Q: What surface does the nanobody cover on this target, a MoaD family protein from Eubacteriales Family XIII?

A: A sheet face with hydrophobic side chains, the neighbouring loops and short helices, and the C-terminal tail. Structures and outcomes here are all computed, and no affinity is measured.

Q: The target sequence is: MKIKYFAYYRQDTGRKSEELDLAPLTVLELLRYLGQRYGKRFSDRILYRGGEDINHQVIVLLNGRNIDFLQGNETIVQREDEVLLFPRIAGG

The starting nanobody is: QVQLVESGGGLVQPGGRLRLSCAASGFTSSIAYMQWYRQSPGTERELVAAIYIGLGIPDYGDSVKGRFTISRDNAKTTVYLEMNSLKPEDTATYYCSALDEDDEYWGRGTQVTVSS

Modelled complex:
Amino acid sequence: MKIKYFAYYRQDTGRKSEELDLAPLTVLELLRYLGQRYGKRFSDRILYRGGEDINHQVIVLLNGRNIDFLQGNETIVQREDEVLLFPRIAGG
Amino acid sequence: QVQLVESGGGLVQPGGRLRLSCAASGFTSSIAYMQWYRQSPGTERELVAAIYIGLGIPDYGDSVKGRFTISRDNAKTTVYLEMNSLKPEDTATYYCSALDEDDEYWGRGTQVTVSS
């Protein structure tokens, strides 16, 4: 699966994108994995309540579709999928 | 400077139609994703419709699916929301949002009122 990071998530992870070889998993499980991979600062930005939920400040697109139109946290990410992570930014 | 300008709101009777526009200008990088949110007084913002600009993939909330259509112009700088079979429950301020590589941007909103 391919992960793309936008805005200040690029500074948090040190990259614009990466390829991950993971078995199919939920979006919530994927974000928990990424939080462990890149440390507490990134984890706190993308997750809520110690990883029990996705932080409402992250916008997650799966193959161009916002997961809010899918199954939210429980949306399945396949090996061939593309995931985009955007931070919501204050002001709106 | 970056701007999103919504237009096309108004007063319409139940069963009527409106077409909203969101014109984007001043972006230095390509817009990746454009969204319509709506909000009534005392409620949280609801994601209504969205379009992934590069592939033109539309998406819709359950409350508007089959009644609303999101589209983009050929220049990919303007997004439209065609609203059909309008109901009183659709009464809200409609906000346009755009995501580029760096930021999320918001328009000021346009009012849609569905009433007899």
């Amino acid at each position: 699966m391919k992960i793309k990071y936008f805005a200040y998530y690029r500074q948090d992870t040190g990259r614009k994108s990466e390829e991950l070889d993971l078995a199919p998993l939920t979006v919530l499980e994927l974000l928990r994995y990424l939080g462990q991979r890149y440390g507490k600062r990134f984890s706190d930005r993308i997750l809520y309540r110690g990883g029990e939920d996705i932080n409402h400040q992250v916008i997650v697109l799966l193959n161009g579709r916002n997961i809010d139109f899918l199954q939210g946290n429980e949306t399945i990410v396949q090996r061939e999928d593309e995931v985009l992570l955007f931070p919501r930014i204050a002001g709106g | 400077q970056v701007q999103l300008v919504e237009s096309g709101g108004g007063l319409v009777q139940p069963g009527g139609r409106l077409r909203l526009s969101c014109a984007a200008s001043g972006f230095t990088s390509s817009i990746a994703y454009m969204q319509w949110y709506r909000q009534s007084p005392g409620t949280e913002r609801e994601l209504v419709a969205a379009i992934y600009i590069g592939l033109g993939i539309p998406d819709y909330g359950d409350s508007v699916k089959g009644r609303f259509t999101i589209s983009r112009d050929n220049a990919k700088t303007t997004v439209y929301l065609e609203m059909n079979s309008l109901k009183p429950e659709d009464t809200a301020t409609y906000y346009c949002s755009a995501l580029d590589e760096d930021d999320e941007y918001w328009g000021r909103g346009t009012q849609v009122t569905v009433s007899s």

Numbering runs sequentially along each chain, with no antibody scheme. Each candidate substitutes binder residues in the template, the best design so far. What does valine in place of Tyr33 do?

A: Predicted affinity decreases. This CDR1 tyrosine rests against target Leu61, and with valine no reliable binding mode emerges. The shorter side chain probably cannot span the gap.

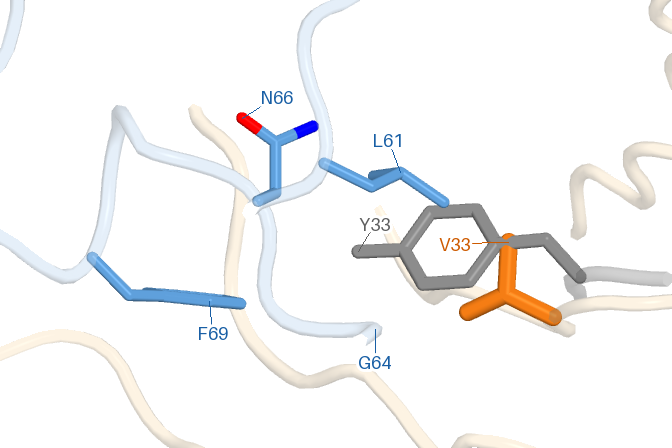
Valine in place of Tyr33 near target Leu61 and Asn66, with the old side chain gray, the new one orange and target residues blue. Dashes in these pictures mark polar contacts in a single prediction; the description keeps to bonds found in a majority of the models.

Q: And proline in place of Gly54, in CDR2?

A: Predicted affinity increases greatly, and this becomes the template. Neither residue holds a contact, but binder Ile57 and Asp59 now lie against target Arg65, while binder Leu47 leaves target Asn66. Proline may stiffen the loop in a useful shape.

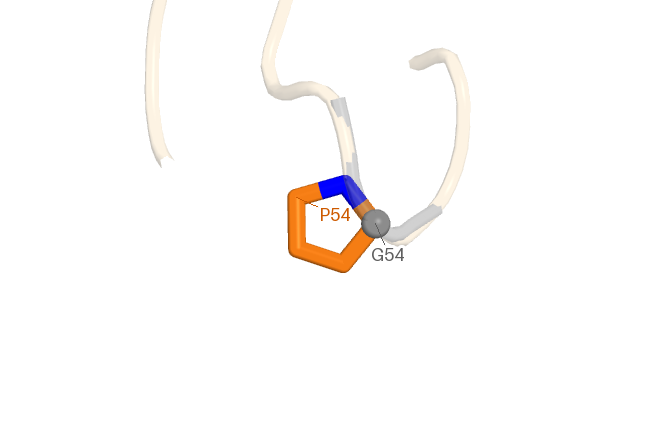
Proline in place of Gly54, with no target residue close enough to draw.

Q: Leucine in place of Asp100, in CDR3?

A: Predicted affinity hardly moves, so the template stays. Both side chains only graze target Phe6 and Phe86, apparently leaving leucine little to bury. Binder Glu104 also loses its salt bridge to target Arg88.

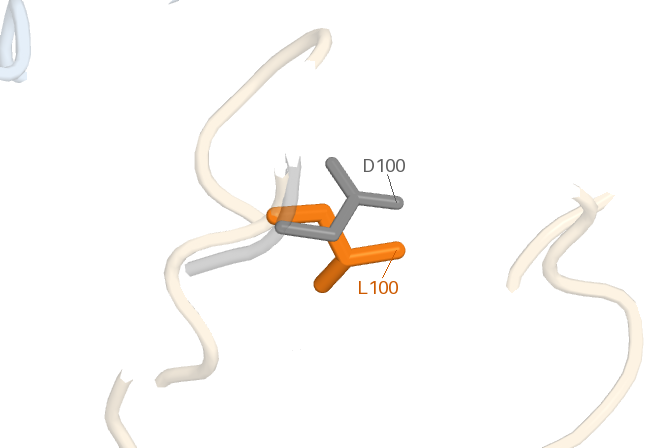
Leucine in place of Asp100, with no target residue near enough to show.

Q: What about proline in place of Ala50 with glutamine in place of Glu104?

A: The pair is expected to make little difference and is not kept. In CDR2, proline meets target Phe69 as alanine does. In CDR3, neutral glutamine gives up target Arg88 but keeps a hydrogen bond to target Ile89's backbone. New contacts from binder Trp106 to the tail may offset this and other losses.

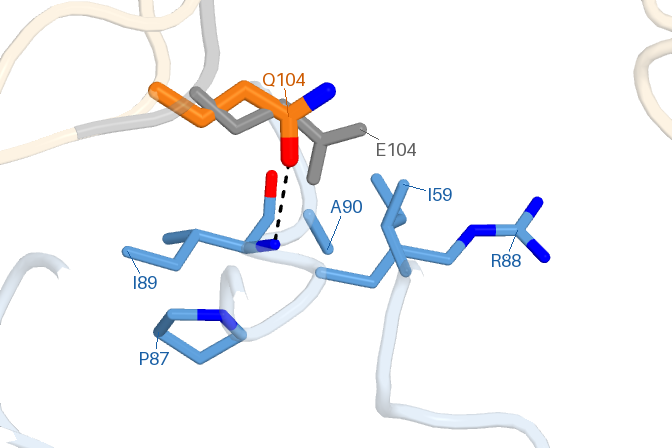
Glutamine in place of Glu104, beside target Arg88 and Ile89.

Q: Proline in place of Ala50 again, with alanine in place of Asp59?

A: This is expected to hurt badly, and the complex becomes uncertain. Asp59, in CDR2, forms a salt bridge with target Arg65 and touches target Phe69. Since the proline is tolerated in the previous candidate, losing the acid is the likelier cause.

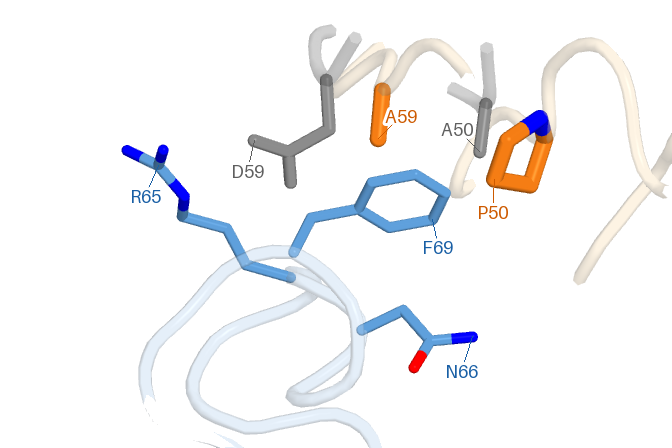
Alanine in place of Asp59 and proline in place of Ala50, near target Arg65 and Phe69.

Q: Arginine in place of Ala50, plus isoleucine in place of Asp102?

A: Predicted affinity decreases sharply, with no dependable placement of the binder. Asp102, in CDR3, only brushes target Ala7 and Arg10, whereas Ala50 sits against target Phe69. A long, charged arginine may not fit there, though neither substitution is isolated.

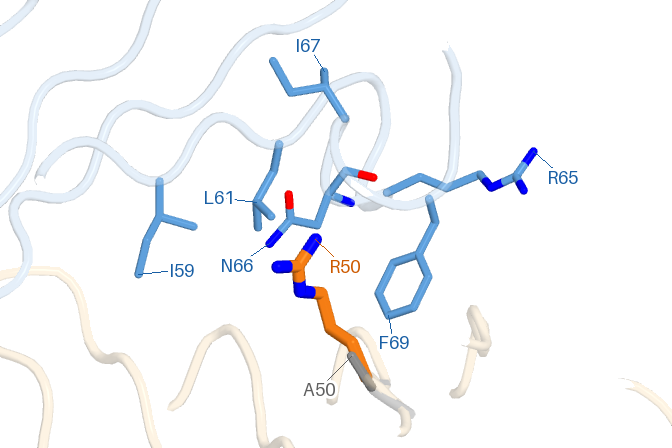
Arginine in place of Ala50, overlaid on the template's pose near target Leu61 and Phe69.

Q: Histidine in place of Tyr52 and tyrosine in place of Ile57, both in CDR2?

A: A large decrease in affinity is predicted, and the binding mode is unresolved. In the template, Tyr52 covers target Gly64 and Ile57 leans on target Arg65. A smaller polar ring or a bulkier neighbour could each disturb the fit around this loop.

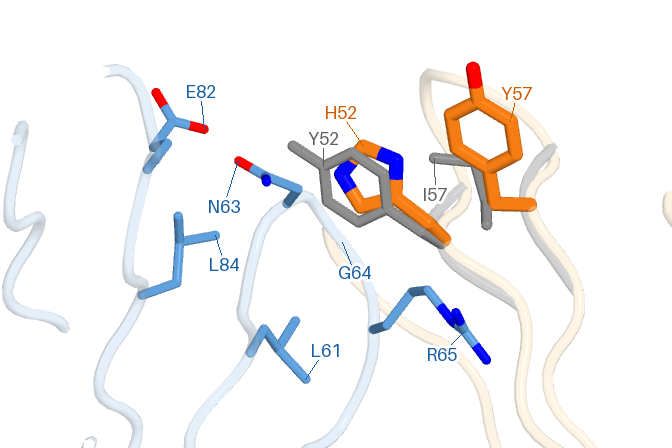
Histidine in place of Tyr52 and tyrosine in place of Ile57, overlaid on the template's pose by target Gly64 and Arg65.

Q: Glycine in place of Tyr33, with tyrosine in place of Leu99?

A: These are expected to hurt severely, leaving no trustworthy arrangement. Glycine removes a side chain that touches target Leu61 and Asn66 and hydrogen-bonds to the latter's backbone. Leu99, in CDR3, nestles against target Ile59 and Phe86, where tyrosine may be too large.

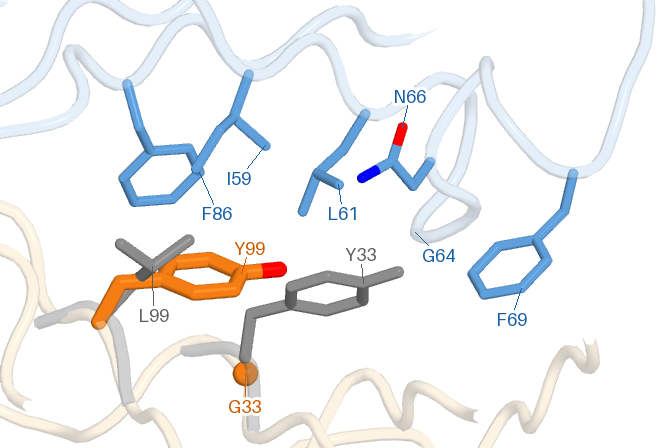
Tyrosine in place of Leu99 and glycine in place of Tyr33, overlaid on the template's pose near target Ile59, Leu61 and Phe86.

Q: Leucine in place of Tyr52 and serine in place of Asp100?

A: Predicted affinity decreases steeply. Leucine still reaches target Gly64, and serine stays peripheral. Elsewhere, contacts with target Asn66 appear, but binder Ala32 leaves target Phe86 and binder Ile57 leaves target Arg65. A flat ring may suit the exposed glycine backbone better than a branched chain.

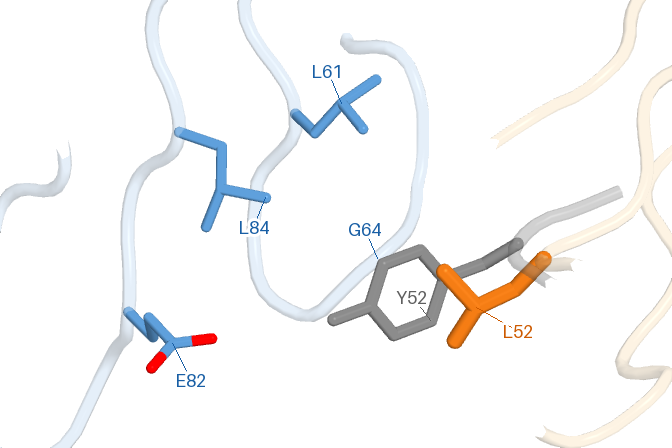
Leucine in place of Tyr52, near target Leu61 and Gly64.

Q: In CDR3, methionine in place of Glu101 and arginine in place of Asp102?

A: The combination is expected to hurt considerably. Methionine keeps the contact with target Phe6 and the backbone hydrogen bond to target Ala7, but loses the salt bridge to target Arg10. The new arginine scarcely reaches the target. Removing two acids and adding positive charge near Arg10 plausibly explains the loss.

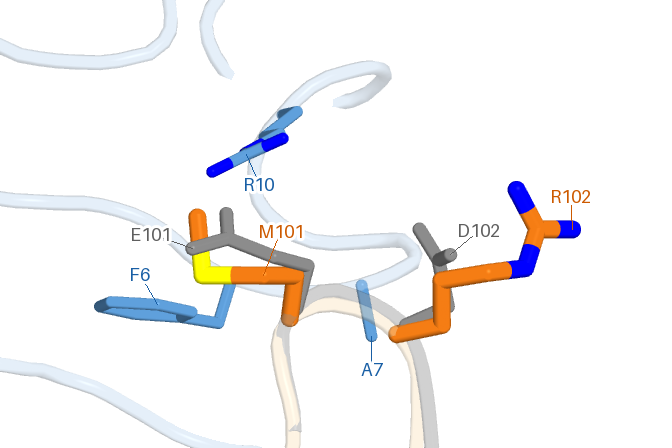
Methionine in place of Glu101 and arginine in place of Asp102, by target Phe6, Ala7 and Arg10.

Q: Threonine in place of Pro58 and alanine in place of Asp103?

A: Predicted affinity increases, and both enter the template. Position 58, in CDR2, has no lasting contact either way. Position 103, in CDR3, stays against target Ile89, which may prefer a nonpolar neighbour. Binder Gln35 gains a hydrogen bond to target Asn66, and binder Glu104 trades one with target Ile89's backbone for one with target Gly91's.

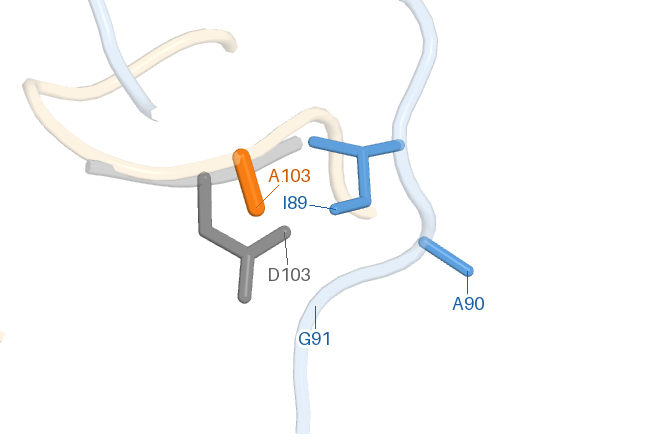
Alanine in place of Asp103, beside target Ile89, Ala90 and Gly91.

Q: Tryptophan in place of Tyr52 with tyrosine in place of Asp59?

A: Predicted affinity decreases greatly, and no convincing complex forms. Tryptophan may crowd the spot where Tyr52 meets target Leu61 and Gly64, and tyrosine cannot replace the salt bridge to target Arg65. Either could be responsible.

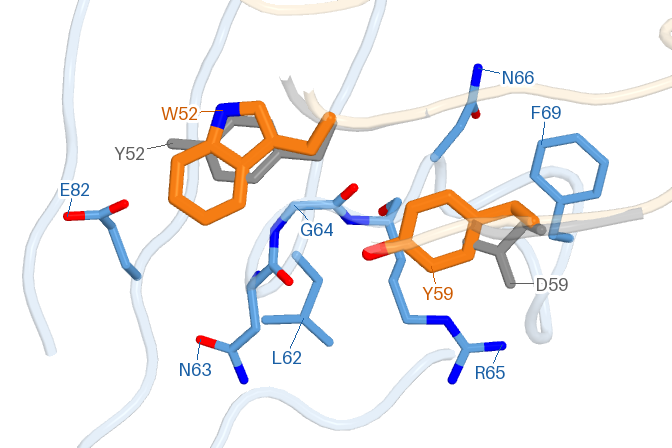
Tryptophan in place of Tyr52 and tyrosine in place of Asp59, overlaid on the template's pose near target Gly64, Arg65 and Phe69.

Q: Phenylalanine in place of Tyr52, and proline back in place of Thr58?

A: Predicted affinity is essentially unchanged, so the template stands. Phenylalanine preserves the contacts with target Leu61 and Gly64, suggesting the hydroxyl is dispensable. Position 58 again makes no steady contact, and the result hints that Ala103 matters more than Thr58.

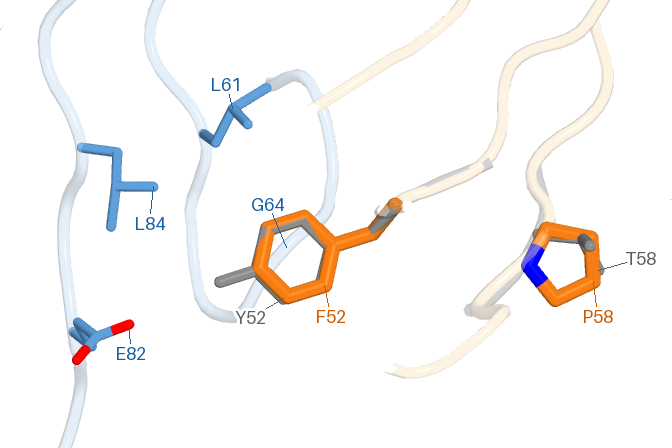
Phenylalanine in place of Tyr52 and proline in place of Thr58, with target Leu61 and Gly64.

Q: Lysine in place of Leu55 and tryptophan in place of Tyr105?

A: Together they are expected to help, and both are carried forward. Neither residue at position 55, in CDR2, engages the target steadily. In CDR3, tyrosine touches target Gly91, while tryptophan also covers target Gly92. The broader ring may suit this bare stretch of backbone, though lysine could contribute.

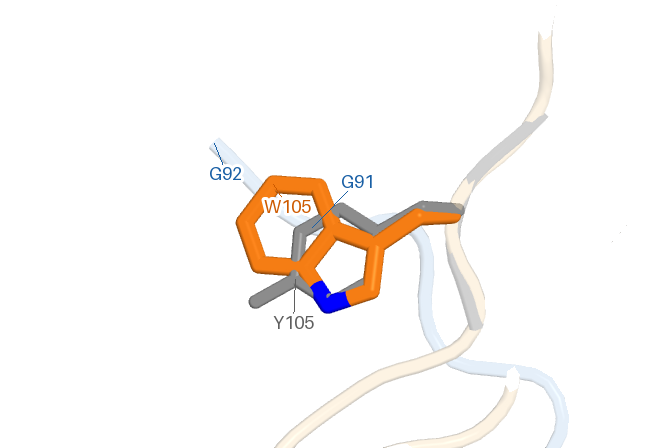
Tryptophan in place of Tyr105, next to target Gly91 and Gly92.

Q: Phenylalanine in place of both Tyr33 and Tyr52?

A: This is expected to hurt a great deal. Both rings keep their neighbours, but position 33 loses its hydrogen bond to target Asn66's backbone. With phenylalanine tolerated at 52 earlier, the missing Tyr33 hydroxyl is the probable cause.

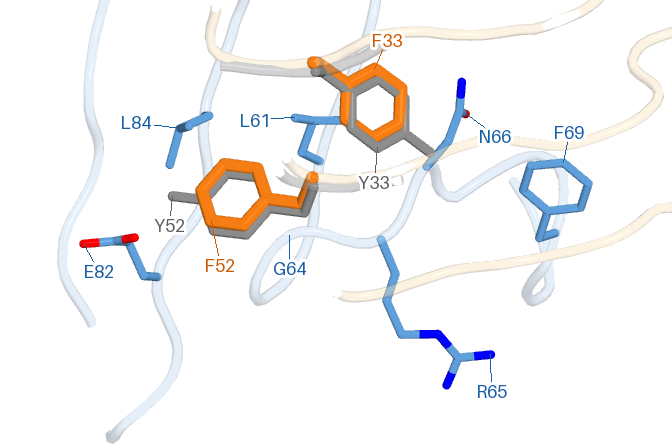
Phenylalanine in place of Tyr33 and Tyr52, near target Leu61, Gly64 and Asn66.

Q: Lysine in place of Tyr33 and isoleucine in place of Asp59?

A: Predicted affinity decreases drastically, and the binder's position is in doubt. Lysine removes the ring from target Leu61 and Asn66, while isoleucine cannot pair with target Arg65's charge. The two effects cannot be separated.

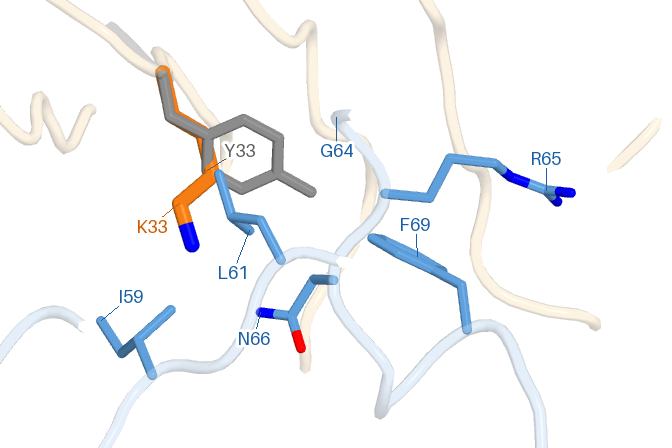
Lysine in place of Tyr33, overlaid on the template's pose near target Leu61 and Asn66.

Q: Which design comes out best?

A: The template carrying Pro54, Lys55, Thr58, Ala103 and Trp105. Its modelled interface is confident, and its predicted affinity is far above the starting design's.

Its sequence is: QVQLVESGGGLVQPGGRLRLSCAASGFTSSIAYMQWYRQSPGTERELVAAIYIPKGITDYGDSVKGRFTISRDNAKTTVYLEMNSLKPEDTATYYCSALDEDAEWWGRGTQVTVSS

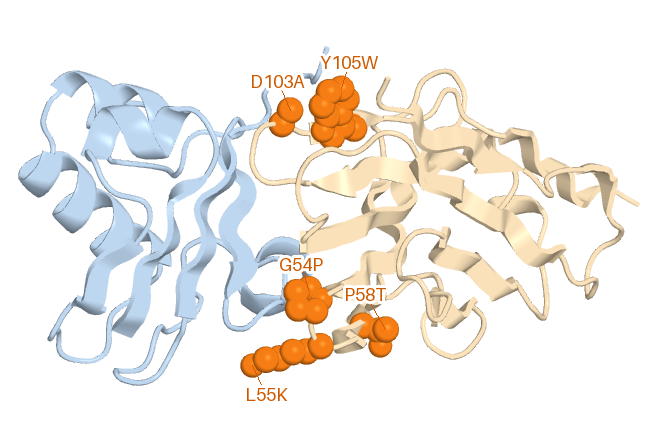
The final complex, with the target pale blue, the binder pale orange and side chains that differ from the start as orange spheres.

Q: What does this target want from a binder?

A: The predictions favor tyrosine at binder position 33, with its ring on target Leu61 and its hydroxyl at target Asn66's backbone. They favor tyrosine or phenylalanine at 52 over target Gly64, a small residue at 50 against target Phe69, and leucine at 99 against target Ile59 and Phe86. Acids at 59 and 101 pair with target Arg65 and Arg10, while the acid at 104 appears more replaceable.

Proline at 54 gives the clearest predicted gain, apparently through loop shape. Alanine at 103 and tryptophan at 105 seem to suit the target's tail. Although most of the evidence comes from paired substitutions, the predictions argue against replacing Tyr33, resizing the ring at 52, adding bulk at 50 or 99, and removing the acids at 59 and 101.